The target is an SCP-2 sterol transfer family protein from Collinsella, possibly a single domain of it. Its site combines an arginine-rich helix, a neighboring strand and a largely hydrophobic patch.

Target sequence: MRELFDARAVLFQSEDEGESLCIECAATREGGLAVLQESDGPLTLWCFEESPHRIETEVAPEDMGALLVHFRADNAGMLPAMLRMRFTGHESGQRIRRMLRGLQVPYRVYENAPVR

Starting nanobody: QVQLVESGGGLVQPRGSLRLSCAASGFTFILSSMSWYRQAPGKEREMVSTISKGDGSTNYSDSVKGRFTISRDNAKNTVYLHMNSLKPEDTAVYYCNAEYGWLEPWGQGTQVTVSS

This is the structural model for those sequences.
């Protein structure tokens, strides 16, 4: 499938005192949404007992309807740029989840250790 | 050290009830939104219920509305999930999660099994 829009966007990125944090979102190849948070450093290790650490929030393609209506978007590929305009800062992933809950959009969370 | 420790899981008959508890330590509990997620065998971790920091507003997945109640006791740094009218499809490992800035600690999980 050919993407017609920017399918990914960085919502927040920082490096400070040996801690890195990157939050980005992307349309999936199946037409859903992924929000990826990766961090590495002493605070990450303190919180998760492993570092680097990655958290992924996913909305399946079949669950995207209300989200697309909310943004007046024709497809998932339009969402990363729209999300970047509204969700910035180190809490962007959590703020997106709060929006999904408010819209009654089901989502799932994957917790991956990047130590592979 | 951040810790979330779930308890109260077990084996229960259909239409029975359970109360799950999640004790939190190592962070400022009142500044966190608390959630319960569950993961059934072979499935992804899905949101069950959330209780917000501040005003304590609650959110529930459609699959548990009217049957489950989330609550928090800020004096005890504890969040609860009261589960009524349990069904076999509620069988899962239940995880406590905190949203504390970009930090999202998770508990180890407690098993809930609903069977005849």

Every structure and binding outcome here is computed, and none comes from measurement. Numbering runs sequentially along each chain, without an antibody scheme. Each mutant alters the baseline, the best binder so far.

How does E99D alter the interaction? The binder's E99, in CDR3, rests against target Q94 and forms salt bridges with R97, R98 and R101.

Prediction: The interaction is greatly diminished, and no reliable pose emerges. Aspartate keeps the charge but is one carbon shorter, so reaching the arginines probably matters.

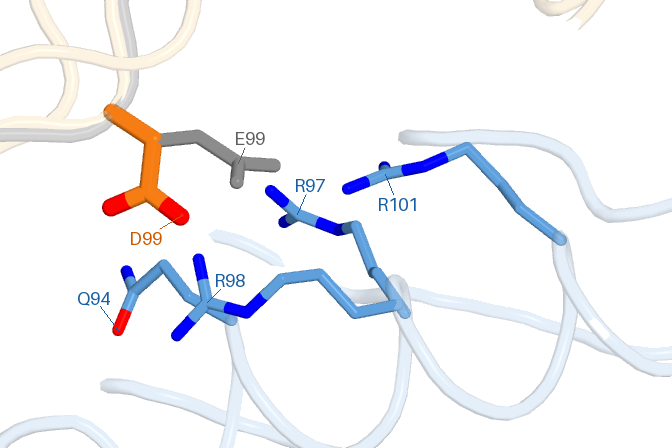
E99D overlaid on the baseline pose, with the old side chain gray, the new one orange and target Q94, R97, R98 and R101 blue. Here and below, any dashes link polar atoms that lie close in one sampled model; some don't hold up in repeat predictions, and the text doesn't count them.

Is G101L expected to keep, gain or lose binding? This CDR3 glycine only grazes target E91 and Q94.

Prediction: It likely loses much of its binding, and its placement is uncertain. Leucine may crowd the loop or restrict a backbone shape that glycine adopts easily.

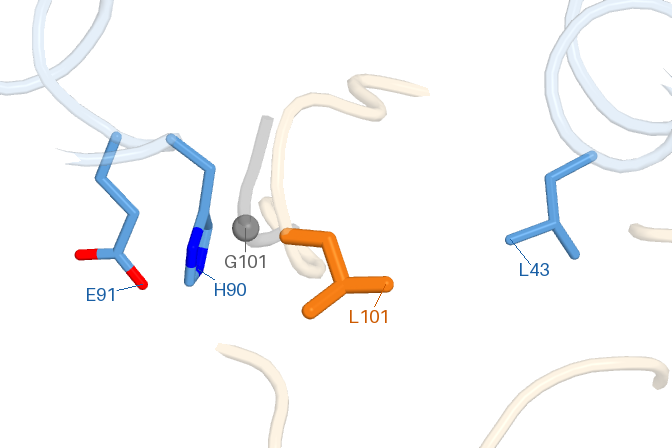
G101L beside target L43, H90 and E91.

Where does G101W/L103T land relative to the baseline? Besides the glycine, it replaces a CDR3 leucine lying against target L43, W46 and C47.

Prediction: Far below it, with no dependable complex. Added bulk at 101 or lost hydrophobic contact at 103 could be responsible, and this mutant cannot separate them.

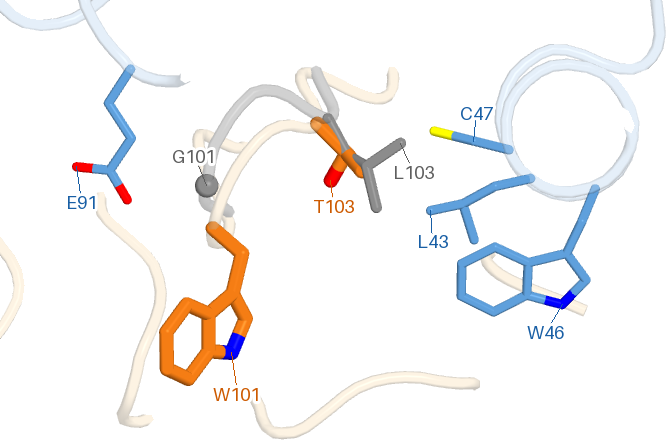
G101W/L103T overlaid on the baseline pose, with target L43, W46, C47 and E91.

What does G101R do to the interaction, given the glycine's light contact with target E91 and Q94?

Prediction: It weakens it sharply, leaving no settled pose. Any attraction to target E91 apparently fails to repay the cost of replacing glycine.

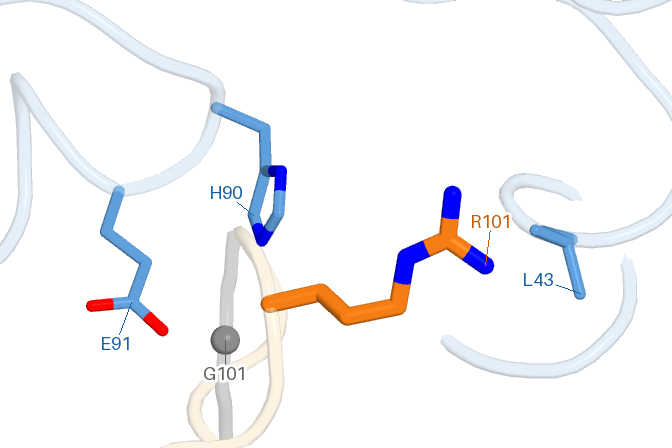
G101R near target L43, H90 and E91.

Should E104S keep, gain or lose binding? This CDR3 glutamate touches target I55, hydrogen-bonds to Q94 and forms a salt bridge with R97.

Prediction: It likely gains binding, and E104S enters the baseline. Serine only brushes target C47, F48 and I55, so new contacts do not explain the gain. Perhaps burying a charge beside hydrophobic residues costs more than glutamate's polar bonds return.

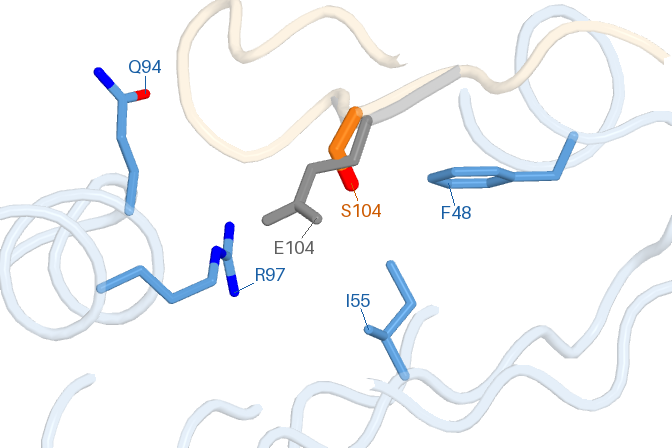
E104S with target F48, I55, Q94 and R97.

Where does S104K stand against the baseline? It replaces the serine just introduced beside target C47, F48 and I55.

Prediction: Far below it, without a trustworthy pose. Lysine would return a charge to this partly hydrophobic spot, and target R97 may also repel it.

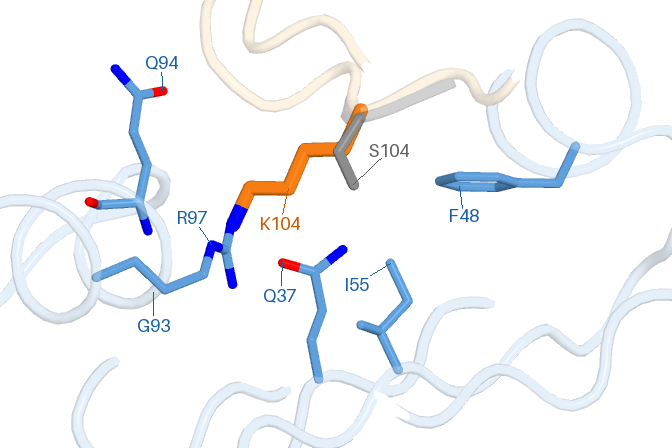
S104K overlaid on the baseline pose, with target residues including F48, I55, Q94 and R97.

How does I30S/S33D affect the interaction? Neither original CDR1 residue has a lasting contact with the target.

Prediction: The interaction is enhanced, and both substitutions carry forward. Binder D33 hydrogen-bonds to target Q94 and forms a salt bridge with R98, while the backbone of binder E99 gains a hydrogen bond to target Q94. Binder S30 stays out of contact. An acid facing the basic helix is a plausible cause, though neither substitution is tested alone.

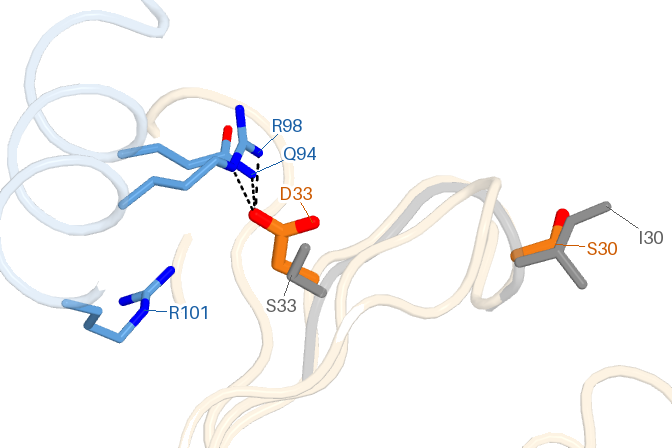
I30S/S33D with target Q94, R98 and R101.

Would G101L keep, gain or lose binding on this baseline, where the glycine's backbone hydrogen-bonds to target Q94?

Prediction: A large loss is likely, again with no convincing pose. The CDR1 changes apparently do nothing to help the loop accommodate leucine.

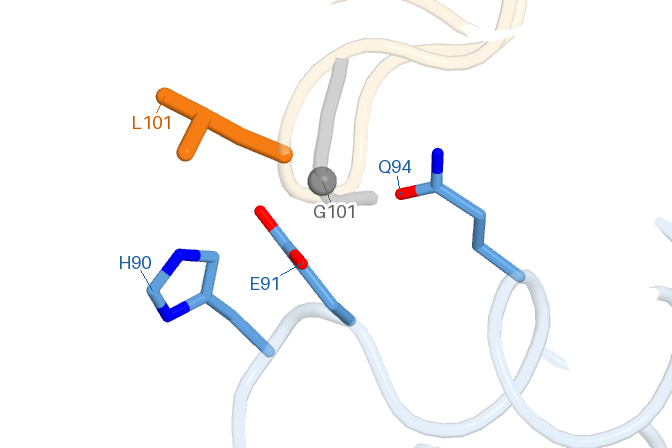
G101L beside target H90, E91 and Q94.

How does L103I compare with the baseline, whose leucine now rests on target C47?

Prediction: It falls below. Isoleucine touches target L43 and C47, and binder K65 gains a hydrogen bond to target Q104, but binder W102 loses contact with target E19. Branching closer to the backbone may nudge the neighboring tryptophan out of place.

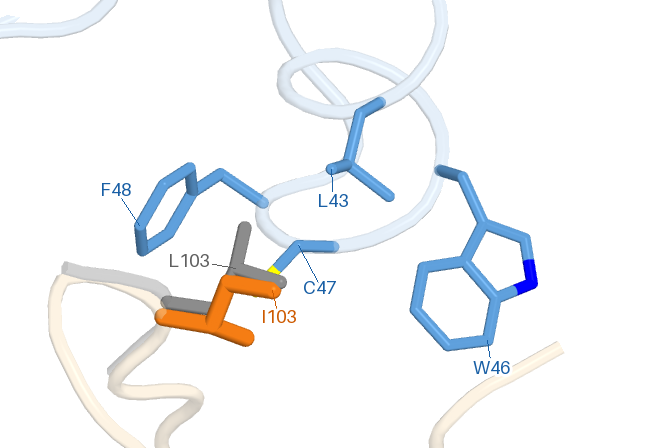
L103I among target L43, W46, C47 and F48.

How does G101P change the interaction? It replaces the glycine whose backbone bonds to target Q94.

Prediction: The interaction is much diminished, and the binder cannot be placed reliably. Proline restricts the backbone and lacks an amide hydrogen, either of which could disrupt this loop.

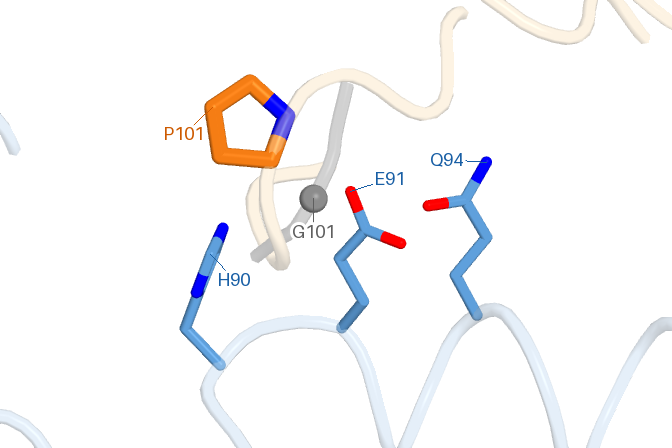
G101P overlaid on the baseline pose, with target H90, E91 and Q94.

Is G101T/L103T likely to keep, gain or lose binding? The glycine bonds to target Q94, and the leucine sits against target C47.

Prediction: It likely loses heavily, with no clear bound arrangement. Two polar, branched residues flanking binder W102 may distort the loop, but neither can be blamed individually.

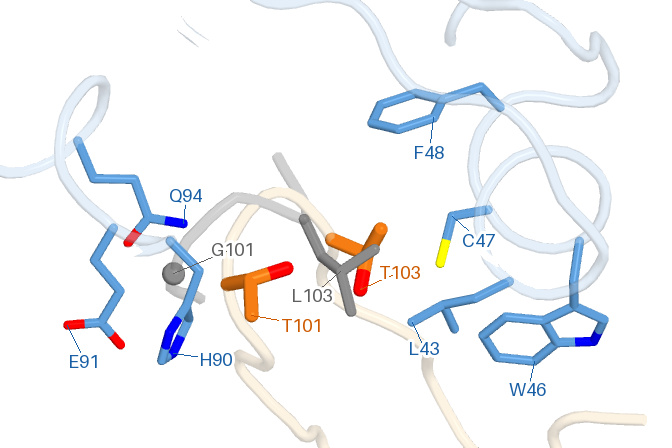
G101T/L103T with target residues including L43, C47, H90 and Q94.

Where does S52N land relative to the baseline? This CDR2 serine makes no consistent contact with the target.

Prediction: Above it, so S52N is retained. Asparagine lightly touches target R98 and R101, and binder K65 gains a hydrogen bond to target Q104. A longer neutral, polar side chain may suit the arginines, although such faint contact explains little.

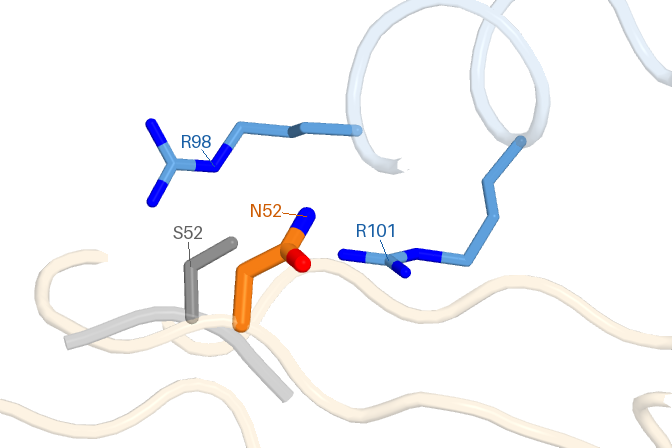
S52N beside target R98 and R101.

What effect does G26L have on the interaction? This CDR1 glycine just skims target W46.

Prediction: The interaction is enhanced, and G26L joins the baseline. Leucine has no persistent target contact, but binder Q1 now lies against target E49. The benefit may be indirect, through the positioning of the binder's N terminus.

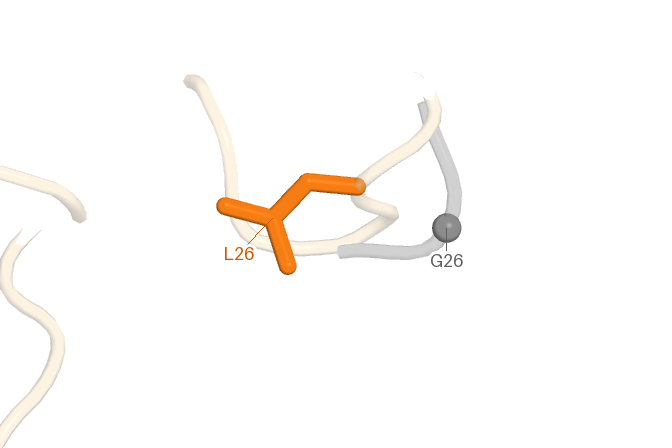
G26L, with no target residue close enough to draw.

Is Y100F expected to keep, gain or lose binding? This CDR3 tyrosine has only a glancing contact with target Q94.

Prediction: It likely keeps about the same binding, and the baseline retains tyrosine. Phenylalanine grazes target Q94 in the same way, suggesting that the hydroxyl contributes little.

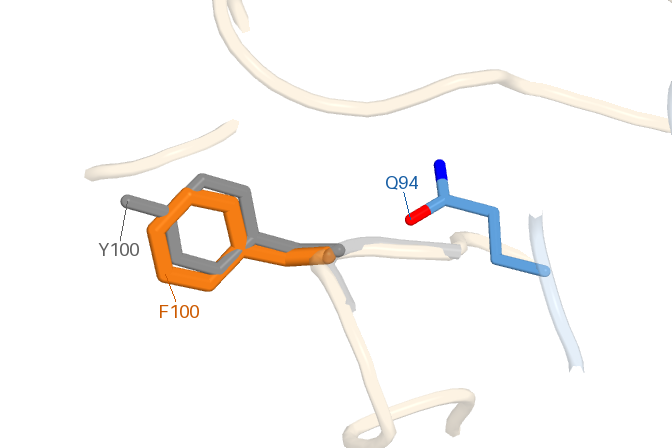
Y100F next to target Q94.

Where does T50K rank against the baseline? This CDR2 threonine lies against target R101 and hydrogen-bonds to it.

Prediction: Far below it, with no credible pose. Lysine probably both crowds and repels the arginine that the small, neutral threonine accommodates.

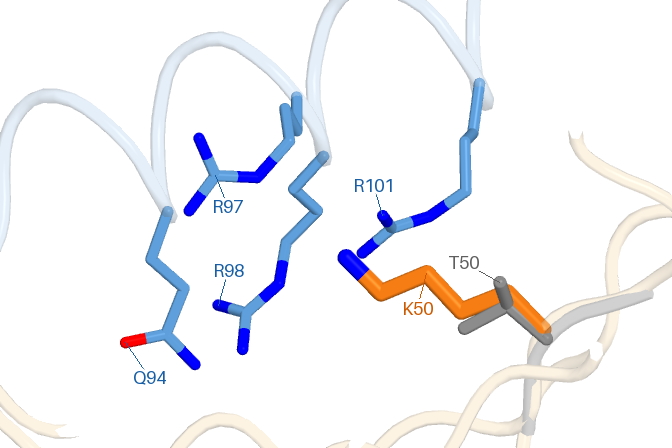
T50K overlaid on the baseline pose, with target Q94, R97, R98 and R101.

How does G101Y alter the interaction? The baseline glycine still bonds to target Q94 through its backbone.

Prediction: The interaction is diminished, though a pose survives. Tyrosine keeps that bond and lies against target H90 and E91, but binder W102 loses contact with target S39 and F48. The ring's own contacts may partly offset the disturbance to its neighbor.

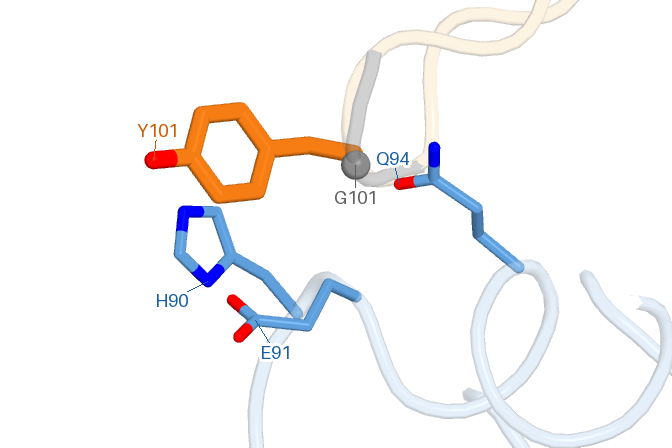
G101Y with target H90, E91 and Q94.

Should S104I keep, gain or lose binding? The serine makes light contact with target C47, F48 and I55.

Prediction: Binding likely stays about level, and serine remains in the baseline. Isoleucine nestles against target F48 and I55, while binder D62 and the backbone of binder Y60 gain hydrogen bonds to target Q104. These additions bring no clear benefit, but they suggest that charge matters more than size at position 104.

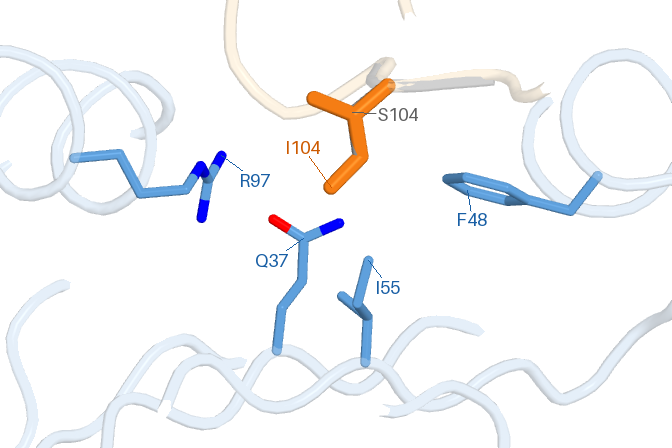
S104I among target Q37, F48, I55 and R97.

Where does E99S land relative to the baseline? The glutamate contacts target Q94, bonds to it through the backbone and forms salt bridges with target R97 and R101.

Prediction: Far below it, with no well-defined complex. Serine lacks both charge and reach, and together with E99D this suggests that the position needs the full-length acid.

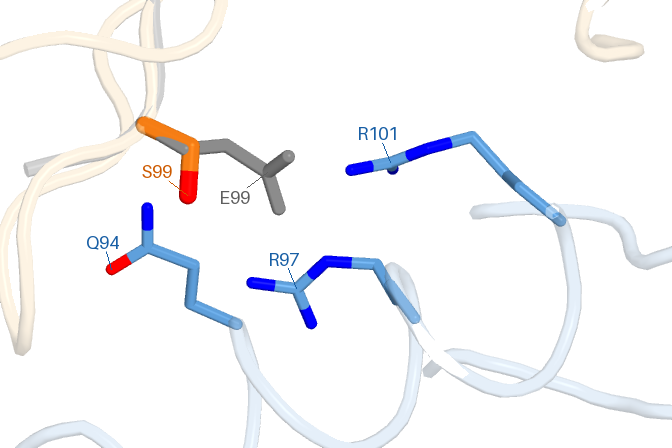
E99S overlaid on the baseline pose, with target Q94, R97 and R101.

The best design overall is G26L/I30S/S33D/S52N/E104S, which is predicted to be far better than the start and has a confidently modelled interface.

Final sequence: QVQLVESGGGLVQPRGSLRLSCAASLFTFSLSDMSWYRQAPGKEREMVSTINKGDGSTNYSDSVKGRFTISRDNAKNTVYLHMNSLKPEDTAVYYCNAEYGWLSPWGQGTQVTVSS

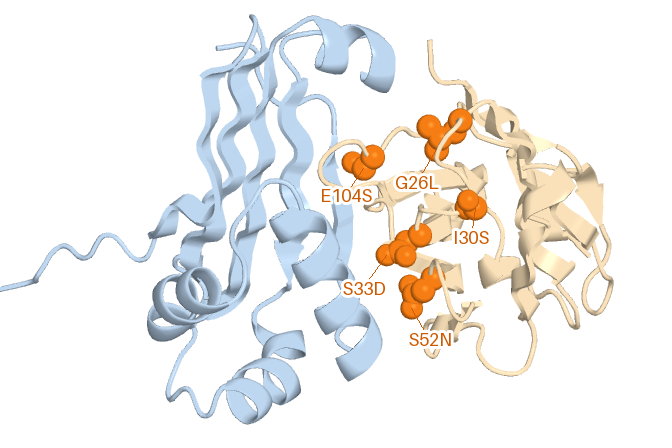
The final complex, with the target pale blue, the binder pale orange and the side chains that differ from the start as orange spheres.

What does this target want from a binder?

Along the target helix bearing Q94, R97, R98 and R101, the predictions favor acids and neutral polar groups on the binder: glutamate at 99, threonine at 50, asparagine at 52 and aspartate at 33, the last tested only alongside I30S.

In CDR3 they favor glycine at 101, leucine at 103 and an uncharged residue, serine or isoleucine, at 104. These appear to support binder W102, which contacts target E19, L21, Q37, S39, L43, F48 and H90. Binder framework residues Y37, E44, R45, M47 and W106 hold the target strand from Y107 to E111, though neither they nor W102 are tested by substitution. Leucine at binder position 26 seems to help indirectly.

The predictions argue against shortening the binder's E99, replacing its G101, swapping its L103 for isoleucine, putting lysine at 50 or placing a charge at 104.